User: The target is a histidine kinase/HSP90-like ATPase domain-containing protein from unclassified Eubacteriales.

Target sequence: MSNNTIKLSLPLNPAYVSTIRLTSSSISERMNFNVSEVEDIKTAISETATYIINSCNPQHCSSFDVTFKMEAEKLFVDILIPTACSDFLESQDNMSLIMIKGCMNEFKVDKDKLNNVTNIHLMKLKG

Starting nanobody, numbered sequentially along the chain: QVQLVESGGGLVQPGGSLRLSCAASGSSFNVIARGWYRQAPGKQRELVAHIFINGKTYYADSVKGRFTISRDNAKNTVYLQMNSLKPEDTAVYYCNEVSPYYDDYGGYRGLKVNSWGQGTQVTVSS

The two are predicted to dock like this:
Amino acid sequence: MSNNTIKLSLPLNPAYVSTIRLTSSSISERMNFNVSEVEDIKTAISETATYIINSCNPQHCSSFDVTFKMEAEKLFVDILIPTACSDFLESQDNMSLIMIKGCMNEFKVDKDKLNNVTNIHLMKLKG
Amino acid sequence: QVQLVESGGGLVQPGGSLRLSCAASGSSFNVIARGWYRQAPGKQRELVAHIFINGKTYYADSVKGRFTISRDNAKNTVYLQMNSLKPEDTAVYYCNEVSPYYDDYGGYRGLKVNSWGQGTQVTVSS
């Protein structure tokens, strides 16, 4: 049963990064995250989306799926891309990844080559 | 516009300590992190540490446990306390700010280094 889940599918188009950014703002404000936490969530989510759009080969990926899962004190965000376009996530000294990780409480990447699905998992905890 | 001024560099013996300061003046909007990078002669500029507005810190593996980044919001200043200094820490140290970048239509374009300081030399030598 998933009564606190919002799903969004976006094209690989920079014009719509503001869509996920504003959606994340709306969700986090409704969950009563404070102003600083809302800005962290917006920054992490929009930077993740921007990094995907700038790095994915459009021949391998035309869209990406985002799931927001709202629990009492935690916002979970899962972003699905094909594993075939996930190589950009392997750099550990990339400034985008450092900034995303600094804004969130959890960040991890789970690659499933058999099903060609990579999950980028983020979590923010209310302080 | 924002100006960043580093200070506190100098010559120190191995095992010694220095405290760098980065004072900001002017206007900054939507800053998410301030940090320190360093550049040794003939090397690329490398990340040393960041402090986020939320208070979290990030350290490069080469400096973890030896360096501490902190801030004083009243003075608009970020500090880097450097302990147990080694010859390989010799570099010019730069501070910076990271903030969102938008296009002319208000569309989010990513994060960028908004400004850099002029740098302060740290030399660790016997």

All structures and effects of edits discussed here are computed predictions rather than measurements.

True or false: with L111W, the nanobody no longer binds the target as well as the starting design.

Advisor: True, it is predicted to bind far less well. Leu111, in the binder's CDR3, nestles against the target's helical residues Thr43, Glu47 and Met99, and its backbone hydrogen-bonds to Glu47. With tryptophan, no reliable binding arrangement emerges, perhaps because the double ring is too large. The starting design remains the current lead.

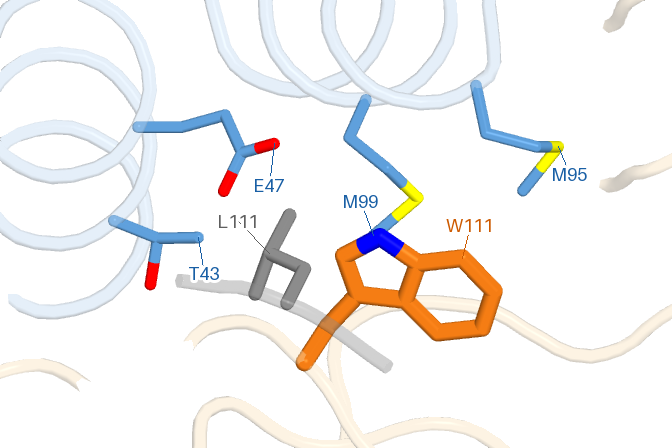
L111W is shown with the old side chain in gray, the new one in orange, and target residues Thr43, Glu47, Met95 and Met99 in blue. Only one of the repeated predictions is pictured each time, with dashes for its possible hydrogen bonds; only those that persist from model to model count as bonds in the text.

User: What is the expected binding outcome of R109P?

Advisor: Probably diminished binding, so the edit is dropped. Arg109 in CDR3 only grazes target Thr50, whereas proline rests on target Val17. Next door, binder Tyr108 loses its own contact with Val17 and its hydrogen bond to target Glu47. Proline restricts the backbone, which may pull that tyrosine out of position.

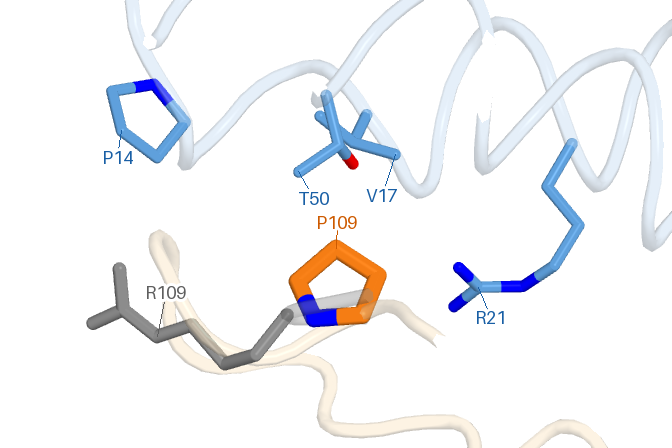
R109P is shown with target Pro14, Val17, Arg21 and Thr50.

User: Does the L111F mutant weaken or strengthen the association with the target?

Advisor: It is predicted to weaken it. Phenylalanine touches the same target residues as leucine but loses the backbone hydrogen bond to Glu47, and the binder's contacts around target Arg21 rearrange. A flat aromatic ring may fit this spot less well than a compact aliphatic chain. The current lead keeps Leu111.

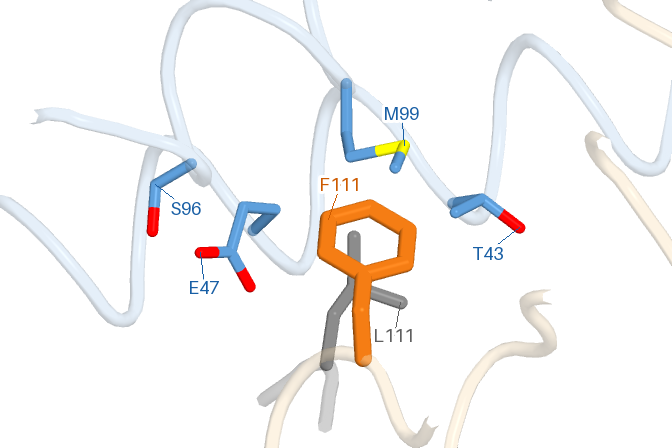
L111F is shown with target Thr43, Glu47, Ser96 and Met99.

User: Explain how L111R changes binding.

Advisor: It severely erodes predicted binding and is discarded. The mutant cannot be placed on the target with any certainty. A long, charged side chain probably cannot replace leucine's nonpolar contact with target Met99, even with the acidic Glu47 nearby.

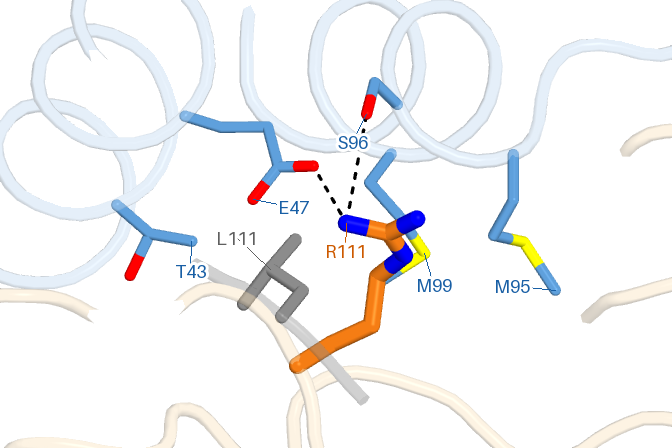
L111R is shown with target Thr43, Glu47, Met95, Ser96 and Met99.

User: Claim: the I32F mutant and the current lead bind about equally. True or false?

Advisor: False; the mutant is predicted to bind worse. Ile32 in CDR1 leans on target Thr43, and phenylalanine also reaches target Met99 and Cys103. In CDR2, however, Asn54 loses its hydrogen bond to the backbone of target Gly102, and Lys56 moves near the like-charged target Lys124. The larger ring may disturb its neighbours more than its added contacts repay, and Ile32 stays.

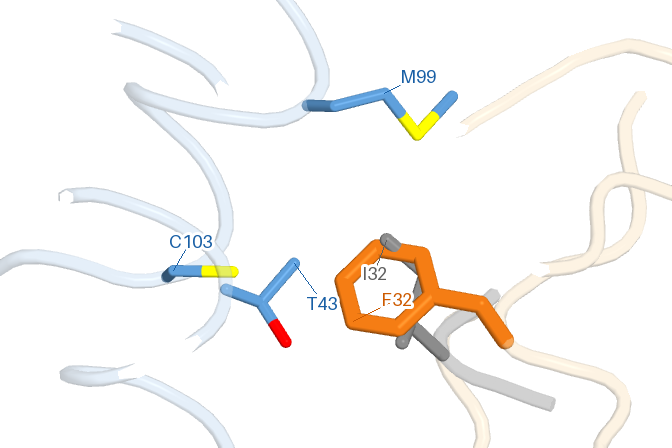
I32F is shown with target Thr43, Met99 and Cys103.

User: Does L111D strengthen or weaken the complex?

Advisor: It greatly weakens the modelled complex and is not kept. No dependable bound structure remains to inspect. Aspartate would remove leucine's hydrophobic surface and put a negative charge beside target Glu47, both plausible penalties.

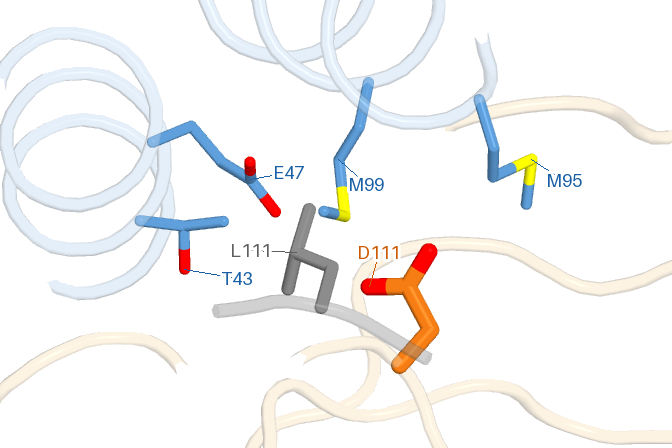
L111D is shown with target Thr43, Glu47, Met95 and Met99.

User: True or false: with I32F+L111P, the nanobody no longer binds as well as the current lead.

Advisor: True, its predicted binding is far poorer. Binder Phe32 trades target Thr43 for Met99. Binder Pro111 touches target Met95 and Met99 but lets go of Thr43 and Glu47, and it has no backbone NH to donate a hydrogen bond. Binder Ala33 and His50 also lose Met99. Since I32F alone costs less, the proline probably adds damage. Neither edit is kept.

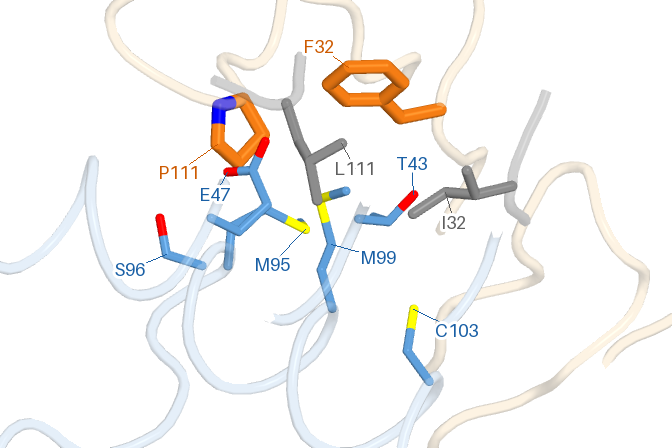
I32F+L111P is shown with target Thr43, Glu47, Met95, Met99 and Cys103.

User: What binding outcome is expected from R109S?

Advisor: Probably unchanged binding, and the current lead stands. Arginine's faint touch on target Thr50 gives way to a serine with no lasting contact, so this side chain seems dispensable. Binder Tyr102 loses its hydrogen bond to target Arg21, as it does with R109P, which suggests that this loss alone does not explain the proline's penalty.

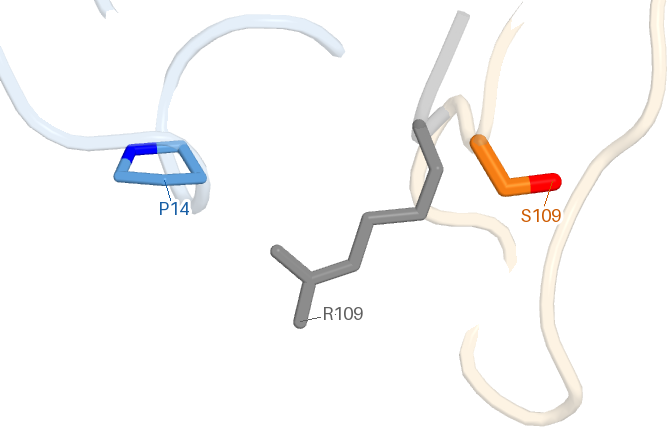
R109S is shown with target Pro14.

User: Does the Y108F mutant weaken or strengthen the association?

Advisor: It weakens it sharply in the prediction. Tyr108 in CDR3 lies against target Val17, Arg21, Ser46 and Glu47 and hydrogen-bonds to Glu47. Phenylalanine lacks only the hydroxyl, yet the mutant finds no convincing position on the target. That points to the hydroxyl's bond with the carboxylate as an anchor, and Tyr108 stays.

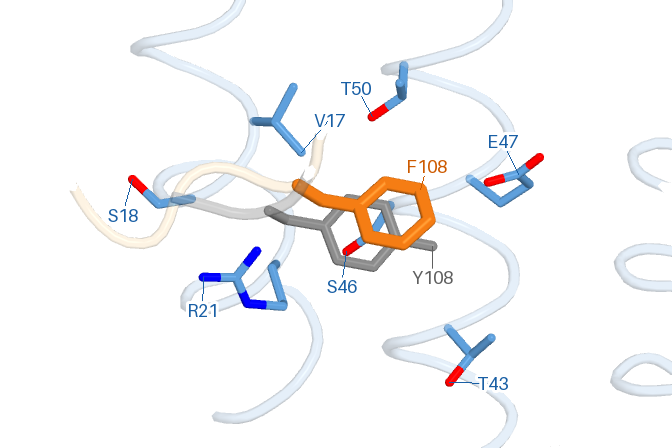
Y108F is shown with target Val17, Arg21, Ser46 and Glu47.

User: Explain briefly how K56N+Y105E changes binding.

Advisor: It boosts predicted binding, and this mutant becomes the current lead. In CDR2, Lys56 touches target Gly102 and hydrogen-bonds to the backbone of target Lys101 and Met104, while the shorter, neutral Asn56 bonds to the backbone of Gly102. Removing a positive charge near the target's lysines may help. CDR3 position 105 makes no consistent contact as either tyrosine or glutamate, but the edits arrive together, so neither can be given the credit.

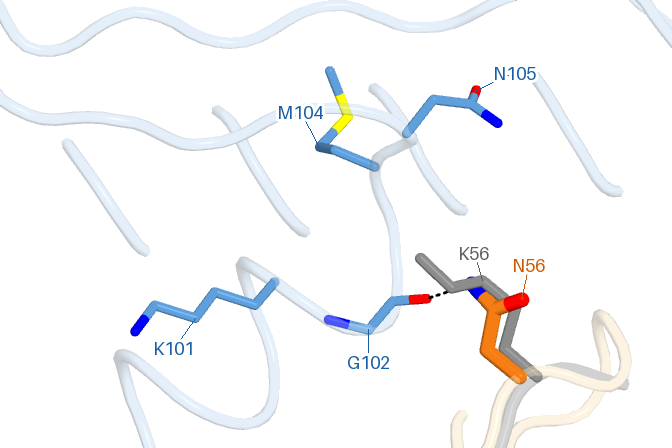
K56N is shown with target Lys101, Gly102, Met104 and Asn105.

User: Claim: the A33V+N54H mutant and the current lead bind about equally. True or false?

Advisor: False; the mutant is expected to bind worse and is set aside. CDR1 position 33 touches target Met99 as either alanine or valine. In CDR2, His54 keeps asparagine's hydrogen bond to target Asp40, but packs against target Ser36 instead and loses the bond to the Gly102 backbone. That loss, or crowding by valine, could be responsible.

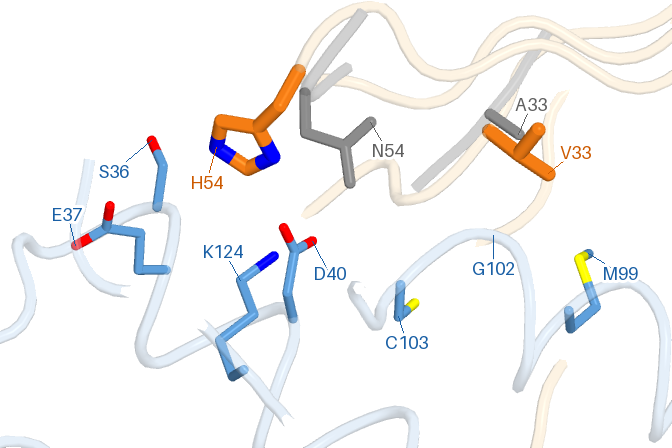
A33V+N54H is shown with target Ser36, Asp40, Met99 and Gly102.

User: Does Y108Q+V113Y strengthen or weaken the complex?

Advisor: It is computed to weaken it drastically, so both edits are dropped. In the current lead, Tyr108 contacts target Val17, Arg21 and Ser46 and bonds to Glu47, while Val113, also in CDR3, just brushes target Met95. The mutant has no trustworthy bound structure. Losing the tyrosine is a plausible cause given Y108F, though added bulk at binder position 113 may contribute.

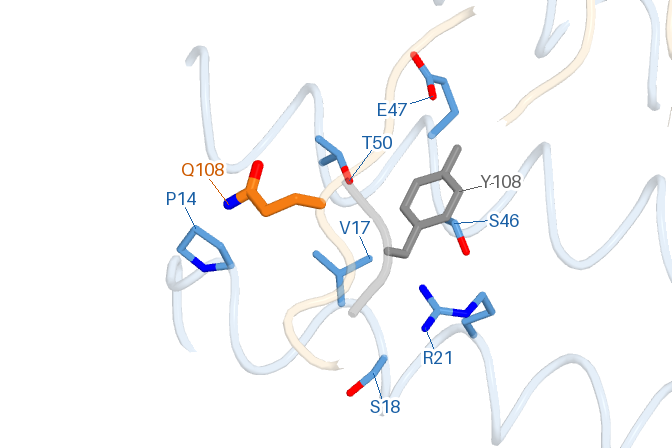
Y108Q is shown with target Val17, Arg21, Ser46 and Glu47.

User: True or false: with L111I, the nanobody no longer binds as well as the current lead.

Advisor: False; it is predicted to bind better, and L111I joins K56N+Y105E in the current lead. Isoleucine still sits against target Thr43, Glu47 and Met99, and binder Tyr108 gains packing against Glu47. The backbone hydrogen bond to Glu47 goes, as does one from binder Tyr58 to target Asp93. Phenylalanine also loses that backbone bond, with the opposite outcome, so side-chain shape probably matters more. Isoleucine keeps leucine's size and greasiness but branches closer to the backbone.

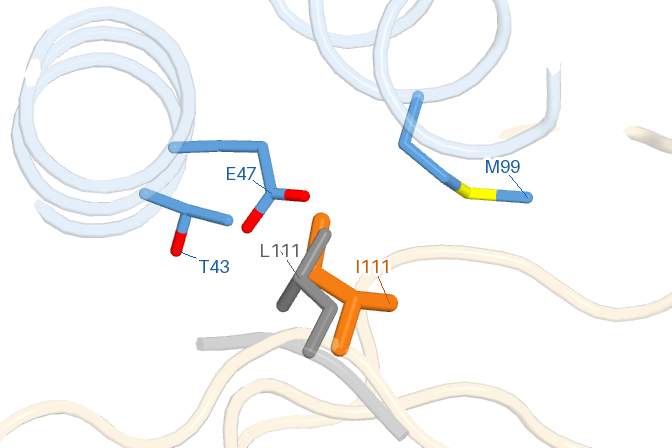
L111I is shown with target Thr43, Glu47 and Met99.

User: What is the expected binding outcome of I53L+P100L?

Advisor: Probably diminished binding, leaving the current lead as it is. In CDR2, Leu53 gives up isoleucine's marginal contact with target Ser36. In CDR3, Leu100 settles onto target Thr43, which proline only skims, but binder Ile111 loses Thr43. Binder Tyr102 and Tyr108 also lose packing against target Arg21 and Glu47, respectively. Leu100 may displace useful contacts, though its effect is not isolated.

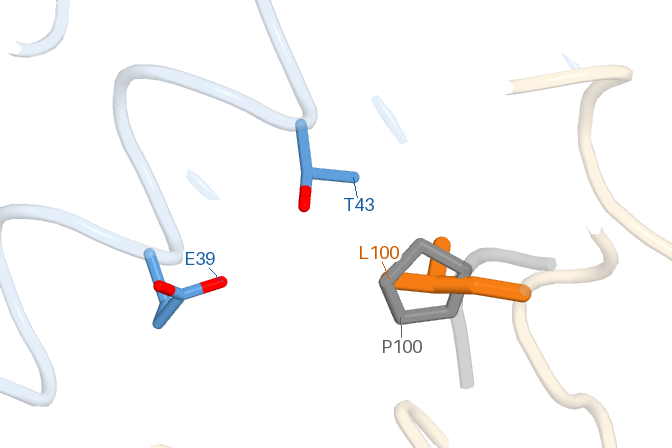
P100L is shown with target Glu39 and Thr43.

User: Does the P100R mutant weaken or strengthen the association?

Advisor: It strengthens the predicted association, and P100R enters the current lead. Where proline hardly reaches target Thr43, Arg100 hydrogen-bonds to it, lies along target Glu39 and forms a salt bridge with target Asp40. A long, positive side chain appears well matched to this acidic stretch of helix. Binder Tyr102 also gains a hydrogen bond to Glu39, while binder Leu47 and Val98 pick up target Ile98 and Met95, respectively.

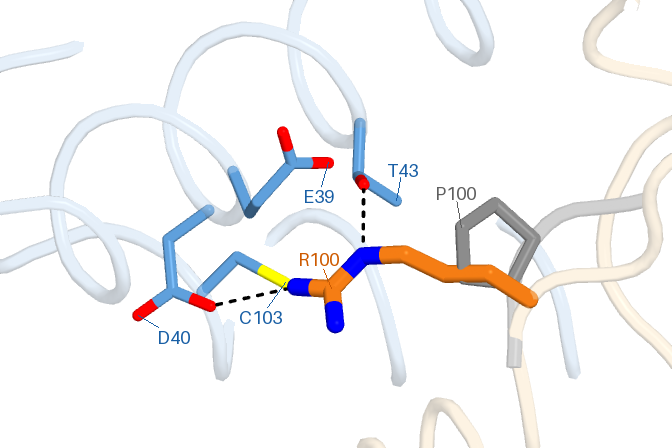
P100R is shown with target Glu39, Asp40, Thr43 and Cys103.

User: Explain how R100Y changes binding.

Advisor: It erodes predicted binding heavily, so Arg100 stays. Tyrosine hydrogen-bonds to target Glu39 but forfeits the salt bridge with Asp40 and the bond to Thr43. Binder Asn56 also loses a bond to the backbone of target Met104, and binder Tyr108 slips off target Arg21. A stiff, neutral ring seems a poor substitute for a flexible, charged chain here.

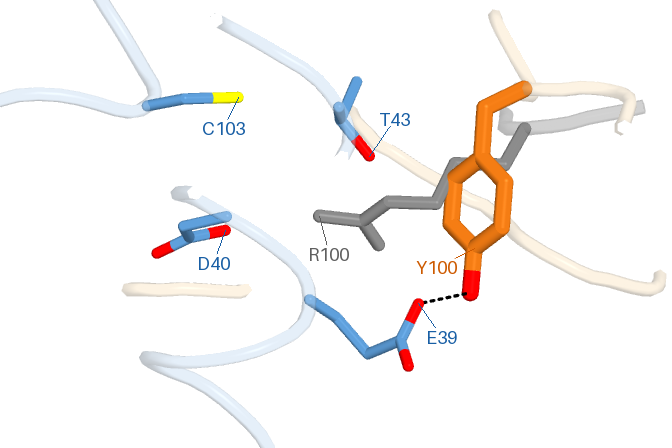
R100Y is shown with target Glu39, Asp40, Thr43 and Cys103.

User: Claim: the S28T+R100P mutant and the current lead bind about equally. True or false?

Advisor: False; the mutant is predicted to bind worse and is not adopted. CDR1 position 28 has no stable target contact as serine or threonine. Restoring Pro100 removes arginine's interactions with target Glu39 and Asp40 and leaves only a glancing touch on Thr43. This undoes an edit that helps on its own, so the lost arginine is the likely cause.

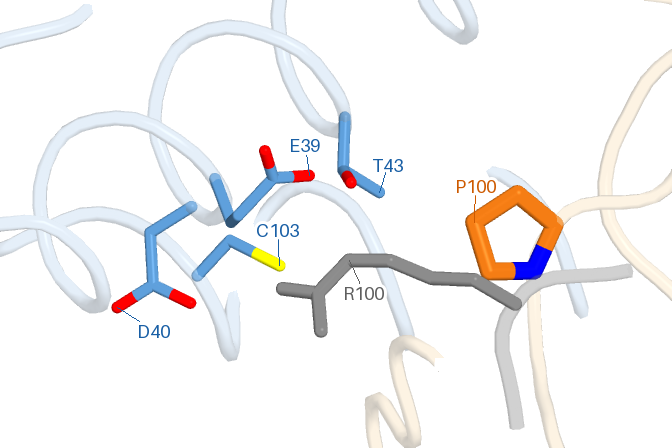
R100P is shown with target Glu39, Asp40, Thr43 and Cys103.

User: Which design comes out best overall?

Advisor: The one carrying K56N+P100R+Y105E+L111I. It is predicted to bind far better than the starting nanobody, and its interface is modelled with confidence.

Final sequence: QVQLVESGGGLVQPGGSLRLSCAASGSSFNVIARGWYRQAPGKQRELVAHIFINGNTYYADSVKGRFTISRDNAKNTVYLQMNSLKPEDTAVYYCNEVSRYYDDEGGYRGIKVNSWGQGTQVTVSS

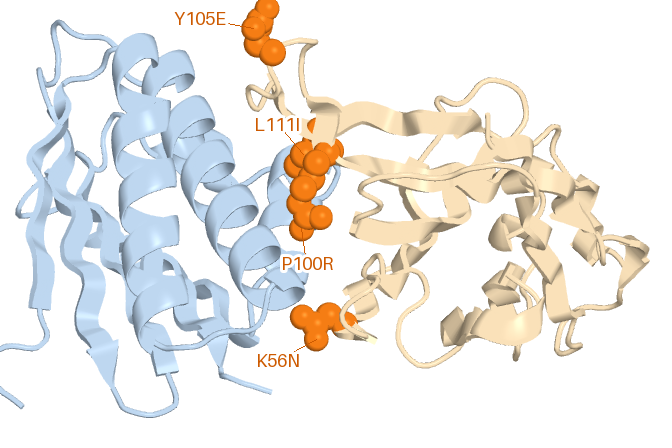
The final complex is shown with the target in pale blue, the binder in pale orange and the side chains that differ from the start as orange spheres.

User: What does this target want from a binder?

Advisor: The predictions favor nonpolar cover over the target's helical Met95, Ile98 and Met99. Binder Ile32, Ala33, His50, Phe52, Val98 and Ile111 surround Met99. Binder Phe52, Tyr58 and framework Leu47 cover Ile98, while binder Val98, Val113 and framework Tyr37 meet Met95.

Around that patch, they favor specific polar partners on the binder: arginine at 100 for target Glu39, Asp40 and Thr43, and tyrosine at 108, hydroxyl included, for target Glu47. The small amides of binder Asn54 and Asn56 suit the target backbone around Gly102, though neither position is edited alone. Binder position 111 does best with a branched aliphatic side chain, isoleucine ahead of leucine.

The predictions disfavor aromatic or charged residues at binder position 111, and probably proline there too. They also argue against phenylalanine at 32 or 108, tyrosine or proline in place of Arg100, and proline at 109, where serine is tolerated. Extra contact from a larger side chain seems not to pay when it unsettles neighbouring interactions.